# A nanobody against a helical face of an acyl-CoA dehydrogenase domain

The target, a bacterial acyl-CoA dehydrogenase domain-containing protein, presents a largely helical surface on which tryptophans and aliphatic side chains lie among aspartates and glutamates. A binder faces the problem of covering nonpolar groups beside carboxylates, which are costly to remove from water.

Target sequence: MTVAAARSGSVPELADQLDAAWQRLVAVTAGMFASGDVEAAMANSAVYLEAFGHIVVAWIWLEQVLAAEGQTGDFYDGKRQAARYFFRYELPRTAPQLDLLESLDRTTLEMRANWF

Starting nanobody (VHH) sequence: QVQLVESGGGLVQTGGSLRLSCAASGRFFLIIRMGWFRQAPGKEREFVSSISWILGRTFYANSVKGRFTISRDNAKNTVYLQMNSLKAEDTAVYYCAASTGFPRSPYDPDEYAYWGQGTQVTVSS

Computed backbone of the complex, before any changes:
């Protein structure tokens, strides 16, 4: 086994990546409620649900990989590779979604502070 | 903060059964995974079982597979550990634990931030 294969897409690495996205979503959620701006929260609901959806699907893949630890064969190798694909190419889509959500929350707070 | 309260421990004879409960309160909606751990006198705390909060995937220590079942009641925010065919080796304080992040391992107690007070299970011959 190469060092790259042993490190890339490992369970700890996948868990860390998913946790980072999750903690950002939790922080965005808390910021929306702290602002008290229900209209801004609802205006961003589609982007929020897309980010949440990617996190949930990644969670499903992580759970399957955890259940497959120590198992060998084409079936389990395929599951691990599919999970690595999702984490490499699909879960990162949450980054621009979370960037937008974070910027809109901050913009709302700055508008209230600056104009009152 | 998440608060966890265990119940259901007690004294039982070998071959008997017990059902442990762990009720979550506070910010329980942030829970990702809950688990049961146990600590026998003179031993380190060891993993027993865990369940993902929403997805329901379960993991078991080899020593309890086929005898213990973890389950969750969403309406009550409670996890259960049904312990059947109890052995003297199952004697321990049983702890409920929860994580609000995605743990790197469902087995590692250091990955769980919230713990109950523990409930004693004693199996006598």
């Amino acid at each position: 086994m190469t060092v790259a294969a042993a490190r890339s897409g490992s369970v700890p690495e996948l868990a860390d990546q998913l946790d980072a996205a999750w903690q950002r979503l939790v922080a965005v959620t808390a910021g929306m409620f702290a602002s008290g701006d229900v209209e801004a929260a609802m205006a961003n609901s589609a982007v929020y649900l897309e980010a949440f959806g990617h996190i949930v699907v990644a969670w499903i893949w992580l759970e399957q990989v955890l259940a497959a630890e120590g198992q060998t064969g084409d079936f389990y190798d395929g599951k691990r590779q599919a999970a690595r694909y999702f984490f490499r190419y699909e879960l990162p889509r949450t980054a621009p979604q979370l960037d937008l959500l974070e910027s809109l929350d901050r913009t709302t707070l700055e508008m209230r502070a600056n104009w009152f | 903060q998440v608060q966890l309260v265990e119940s259901g421990g007690g004294l039982v004879q070998t071959g008997g059964s017990l059902r442990l409960s762990c009720a979550a309160s506070g910010r329980f909606f942030l829970i990702i995974r809950m688990g049961w751990f146990r600590q026998a006198p003179g031993k380190e705390r060891e993993f027993v079982s865990s369940i993902s909060w929403i997805l329901g995937r379960t993991f078991y220590a080899n020593s309890v597979k086929g005898r213990f079942t973890i389950s969750r009641d969403n309406a009550k925010n409670t996890v259960y550990l049904q312990m059947n065919s109890l052995k003297a080796e199952d004697t321990a304080v049983y702890y409920c634990a929860a994580s609000t992040g995605f743990p790197r391992s469902p087995y590692d107690p250091d990955e769980y931030a919230y713990w109950g007070q523990g409930t004693q299970v004693t199996v006598s011959s």

Residues are numbered sequentially along each chain, not by an antibody scheme. All structures and binding effects here are computed, not measured. Each candidate makes one or more substitutions in the parent, the best binder design so far.

## CDR3 and the aspartates

The first candidate, R104Y, replaces a CDR3 arginine that rests against the target's Pro12 and Ala15 and forms a salt bridge with its Asp16. Introduced into this binder, R104Y is a large setback for predicted binding. The variant cannot be placed reliably on the target, but loss of the charge pair is a plausible cause. The parent stays.

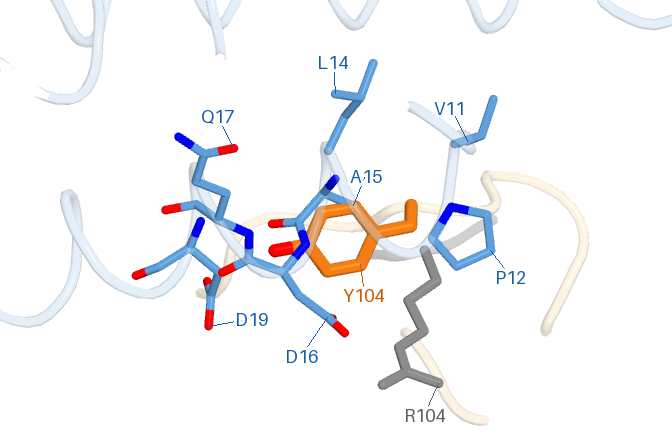
R104Y is laid onto the parent's pose, with the old side chain gray, the new one orange and target residues, including Pro12, Ala15 and Asp16, blue. The close-ups each come from a single predicted structure, whose polar contacts are dashed; a bond that most other predictions lack is treated as absent in the text.

Binder Thr100 makes a backbone hydrogen bond with target Trp22. If T100E is made, binding is likely to be comparable, so the parent is retained. The glutamate only grazes the target's Asp19, Trp22 and Gln23, and binder Phe102 loses its backbone hydrogen bond to Asp19, apparently at little net cost.

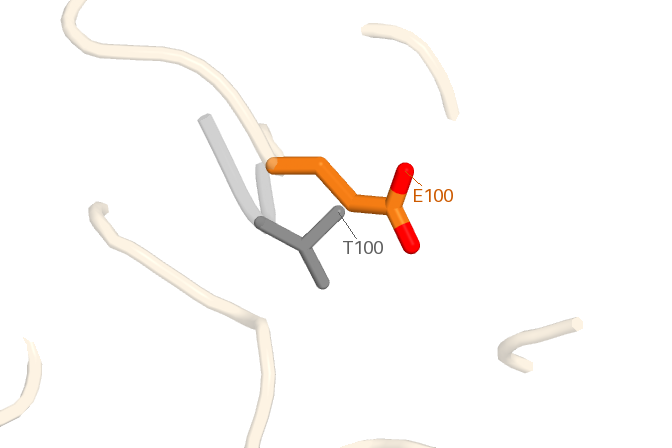
T100E is shown with no target residue near enough to be drawn.

## CDR1 and CDR2 at the tryptophans

L55A shortens a CDR2 leucine that lies against the target's Trp59, Ile60 and Glu63. Once alanine is in place, the binder is predicted to hold the target more loosely, and leucine is kept. No dependable binding geometry emerges; a methyl group probably covers too little of this surface.

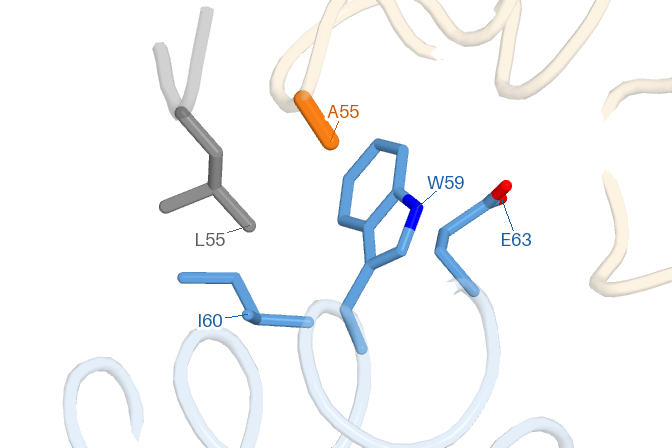
L55A is shown beside target Trp59, Ile60 and Glu63.

The next candidate combines I32L in CDR1 with I54F in CDR2. Both isoleucines contact target Trp59, and Ile32 also meets target Trp22. In silico, the pair should lower affinity, and it is set aside. The modelled complex is too uncertain to read. Both new residues are hydrophobic, which suggests that shape matters, although neither can be blamed individually.

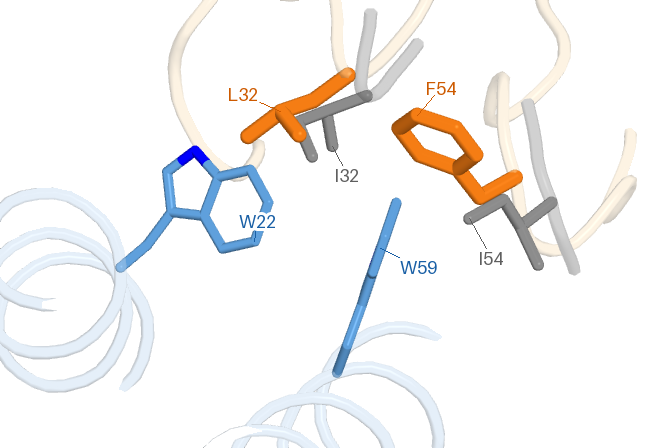
I32L and I54F are shown with target Trp22 and Trp59.

## The target helix bearing Glu63 and Leu66

P106V exchanges a CDR3 proline that sits against target Leu66. Introduced into this binder, it is a predicted improvement for binding, and the variant becomes the parent. Valine only brushes Leu66, and binder Arg57 loses contact with target Ala67, so the contacts do not explain the gain. Relief of proline's backbone constraint is one possibility.

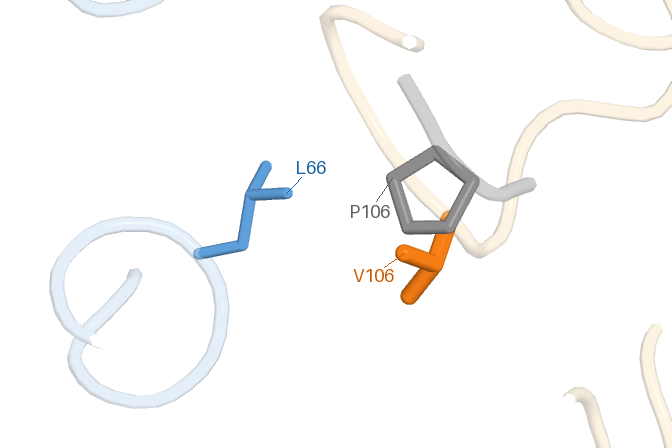
P106V is shown next to target Leu66.

I32F and R33K together alter CDR1, where Ile32 contacts the target's Trp22 and Trp59 and Arg33 forms a salt bridge with its Glu63. If both are made, binding is likely to be poorer, and the parent stands. Phenylalanine still reaches the tryptophans, but lysine finds no lasting partner. Binder Pro103 and Arg104 gain contacts, while Leu55, Arg57 and Phe102 lose some. The missing salt bridge may contribute, but its effect is not isolated.

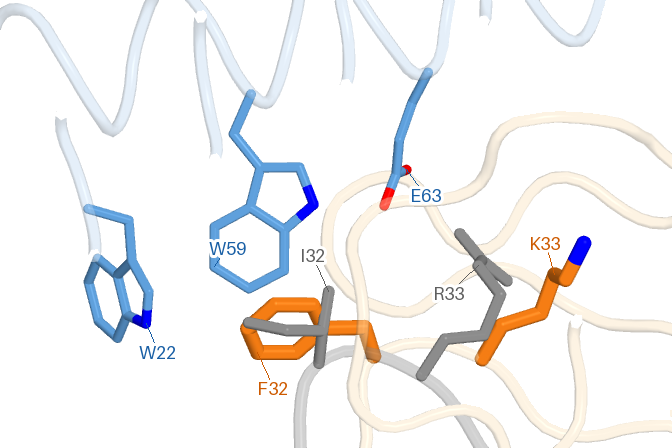
I32F and R33K are shown with target Trp22, Trp59 and Glu63.

R33D with R57N replaces both the arginine paired with target Glu63 and the CDR2 arginine that leans on it. Once these are installed, the binder is expected to bind more loosely, so neither is kept. Asp33 makes no stable contact, and Asn57 scarcely reaches Glu63. Removing positive charges and adding a negative one near a carboxylate is probably unfavorable.

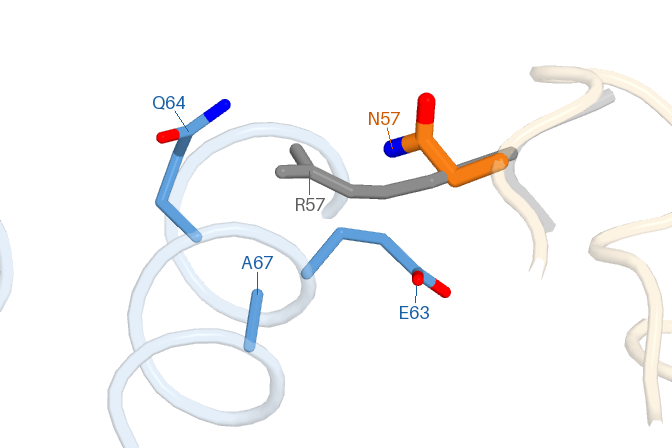
R57N is shown with target Glu63, Gln64 and Ala67.

F59E and Y107W change a CDR2 phenylalanine that covers target Leu66 and Ala67 and a CDR3 tyrosine in marginal contact with target Glu69. In silico, the combination should lower affinity sharply, and the parent is unchanged. No credible placement is obtained. A carboxylate facing a nonpolar patch is a reasonable suspect, though the bulkier tryptophan may share responsibility.

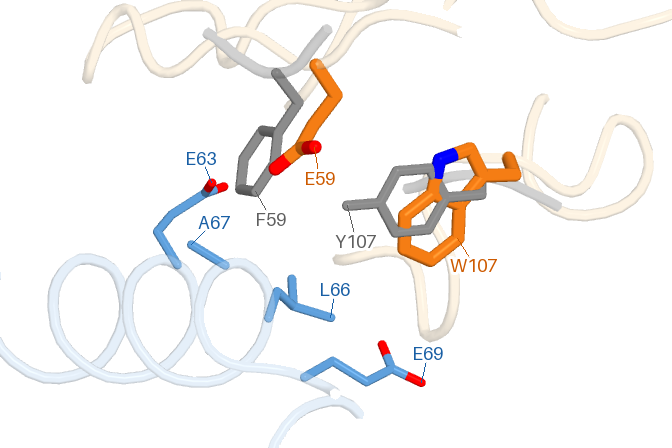
F59E and Y107W are shown with target Glu63, Leu66, Ala67 and Glu69.

I32N and R57N put asparagine in place of the isoleucine on the target's tryptophans and the arginine on its Glu63. Introduced together, they are a setback for predicted binding and are dropped. Binder Asn57 lies against Glu63 and hydrogen-bonds to it, but Asn32 keeps only Trp59, and binder Phe102 loses its backbone bond to target Asp19. Reduced nonpolar cover of target Trp22 may outweigh the new hydrogen bond.

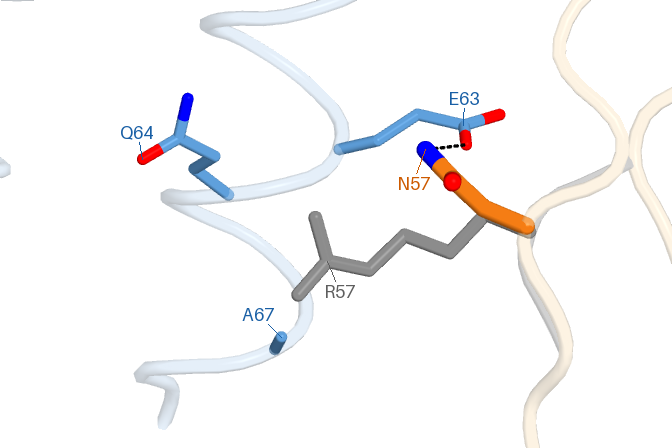
R57N is shown near target Glu63, Gln64 and Ala67.

## The surface around target Trp59

F102R replaces the CDR3 phenylalanine that nestles among the target's Leu18, Asp19, Trp22, Trp59 and Leu62 and has a backbone hydrogen bond with Asp19. If it is made, binding is likely to be far poorer, so phenylalanine stays. The variant has no trustworthy bound position. Despite the acids nearby, this mostly hydrophobic cluster probably cannot accommodate a charged guanidinium group.

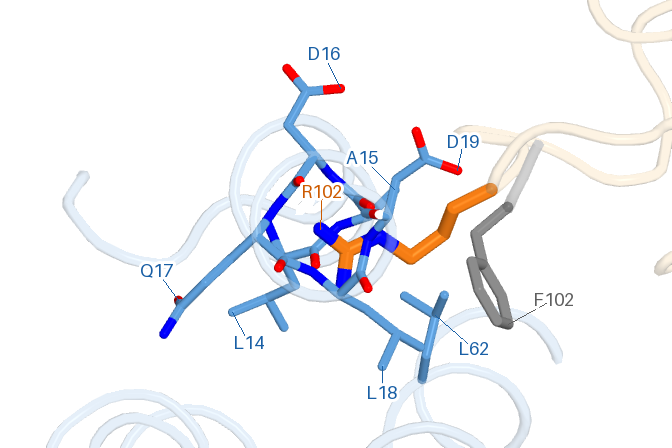
F102R is laid onto the parent's pose near target residues including Leu18, Asp19 and Leu62.

In CDR2, S52I and L55V replace a serine hydrogen-bonded to target Glu63 and the leucine on target Trp59, Ile60 and Glu63. Once both are present, the binder is predicted to bind much more loosely, and the parent is retained. The new contacts cannot be assigned with confidence. These β-branched side chains may fit poorly against the helix, but their effects cannot be separated.

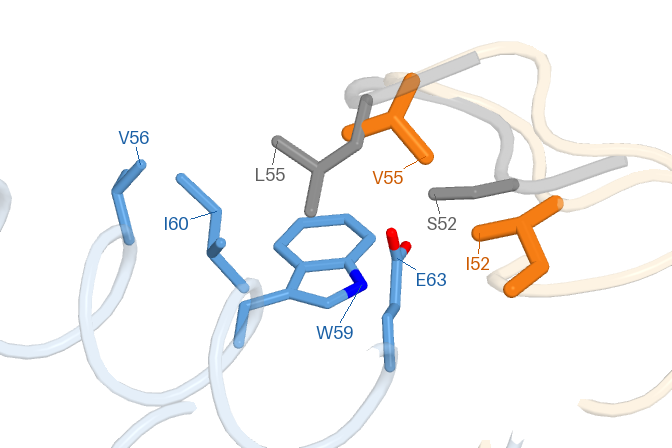
S52I and L55V are shown with target Val56, Trp59, Ile60 and Glu63.

## The margins of the CDR3 contact

G101K and P103V flank binder Phe102. The glycine lightly touches target Asp19, and the proline skims target Ala15, Leu62 and Leu66. In silico, the pair should raise affinity, and both pass into the new parent. Lysine now rests against Asp19, valine keeps the proline's light contacts, and binder Ser52 loses its hydrogen bond to target Glu63. Added contact and positive charge beside Asp19 could explain the gain, although neither substitution is tested alone.

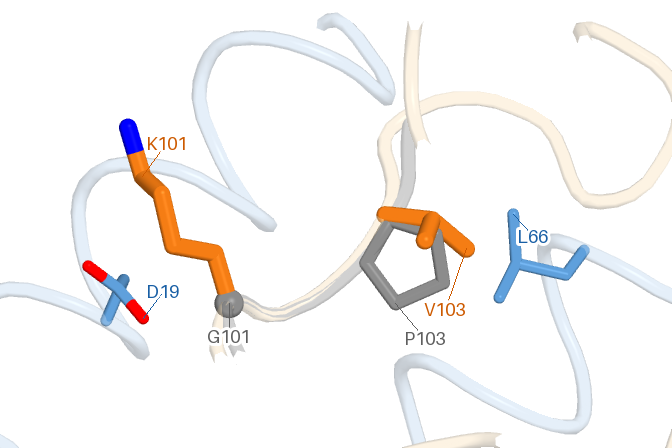
G101K and P103V are shown with target Asp19 and Leu66.

S105K lengthens a binder residue that only just reaches target Leu66 and Glu69. Introduced into this binder, it is a neutral change for predicted binding and is not carried forward. The lysine remains in glancing contact with the same residues, while binder Phe102 and Arg104 gain contact with target Ala15. Merely placing a positive charge near an acid seems insufficient.

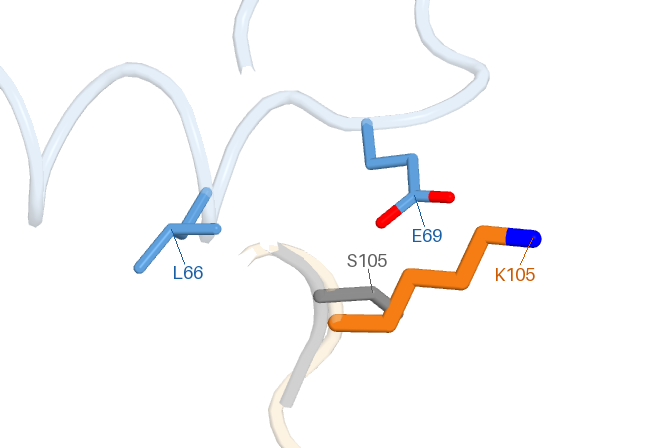
S105K is shown with target Leu66 and Glu69.

## CDR2 beside target Glu63

In this parent, binder Ser52 has only faint contact with target Trp59 and Glu63. If S52N is made, binding is likely to be poorer, and serine is kept. Asparagine presses against both residues and hydrogen-bonds to Glu63, and binder Arg104 gains target Ala15, yet binder Ile32 loses target Trp22. A larger residue here may displace neighboring contacts, which would also fit the candidate containing S52I.

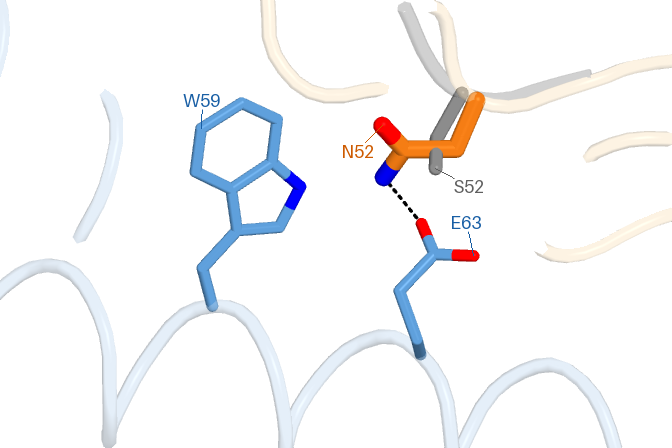
S52N is shown with target Trp59 and Glu63.

R57S shortens the binder arginine that lies along target Glu63. Once this variant is adopted, the binder is predicted to bind more tightly, and it becomes the parent. Serine forms a hydrogen bond with Glu63, perhaps at less conformational cost than ordering a long arginine. Asparagine can also make this bond, but it appears only alongside other substitutions that may mask its effect.

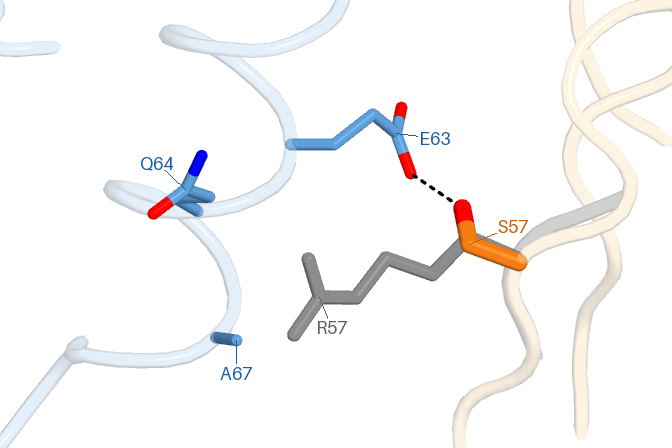
R57S is shown with target Glu63, Gln64 and Ala67.

## The interface as a whole

The best design carries R57S, G101K, P103V and P106V. Its predicted binding is far better than that of the start, and its interface is modelled with moderate confidence.

Final sequence: QVQLVESGGGLVQTGGSLRLSCAASGRFFLIIRMGWFRQAPGKEREFVSSISWILGSTFYANSVKGRFTISRDNAKNTVYLQMNSLKAEDTAVYYCAASTKFVRSVYDPDEYAYWGQGTQVTVSS

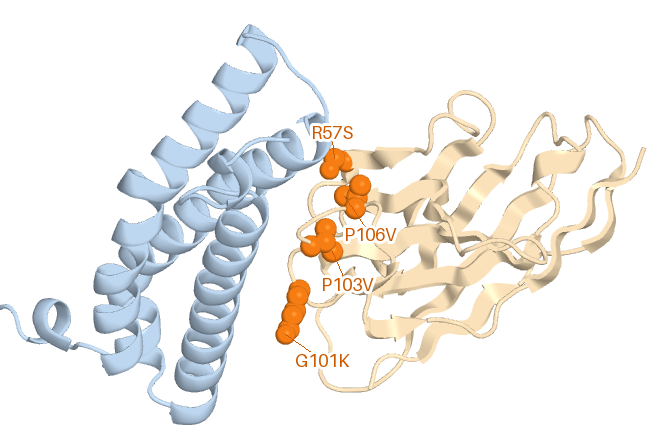
The final complex is shown with the target pale blue, the binder pale orange and side chains that differ from the start as orange spheres.

The predictions favor a hydrophobic center in which binder Phe102 sits among the target's leucines and tryptophans, supported by binder Ile32, Ile54 and Leu55 around target Trp59. Binder Phe59 and Val106 extend this cover to target Leu66, and binder Leu30 meets target Val26.

Around that center, they favor well-placed partners for the target's acids: binder Arg33 and the small donor Ser57 for Glu63, Arg104 for Asp16, and Lys101, introduced with Val103, beside Asp19. Binder Ser105 and Tyr107 engage target Glu69 in the final model.

They disfavor arginine in place of binder Phe102, tyrosine in place of Arg104, a shortened Leu55 and an enlarged Ser52. Paired substitutions suggest, less certainly, leaving binder Ile32, Arg33, Ile54 and Phe59 intact. A new hydrogen bond appears worthwhile only when the nonpolar cover of the target's tryptophans is preserved.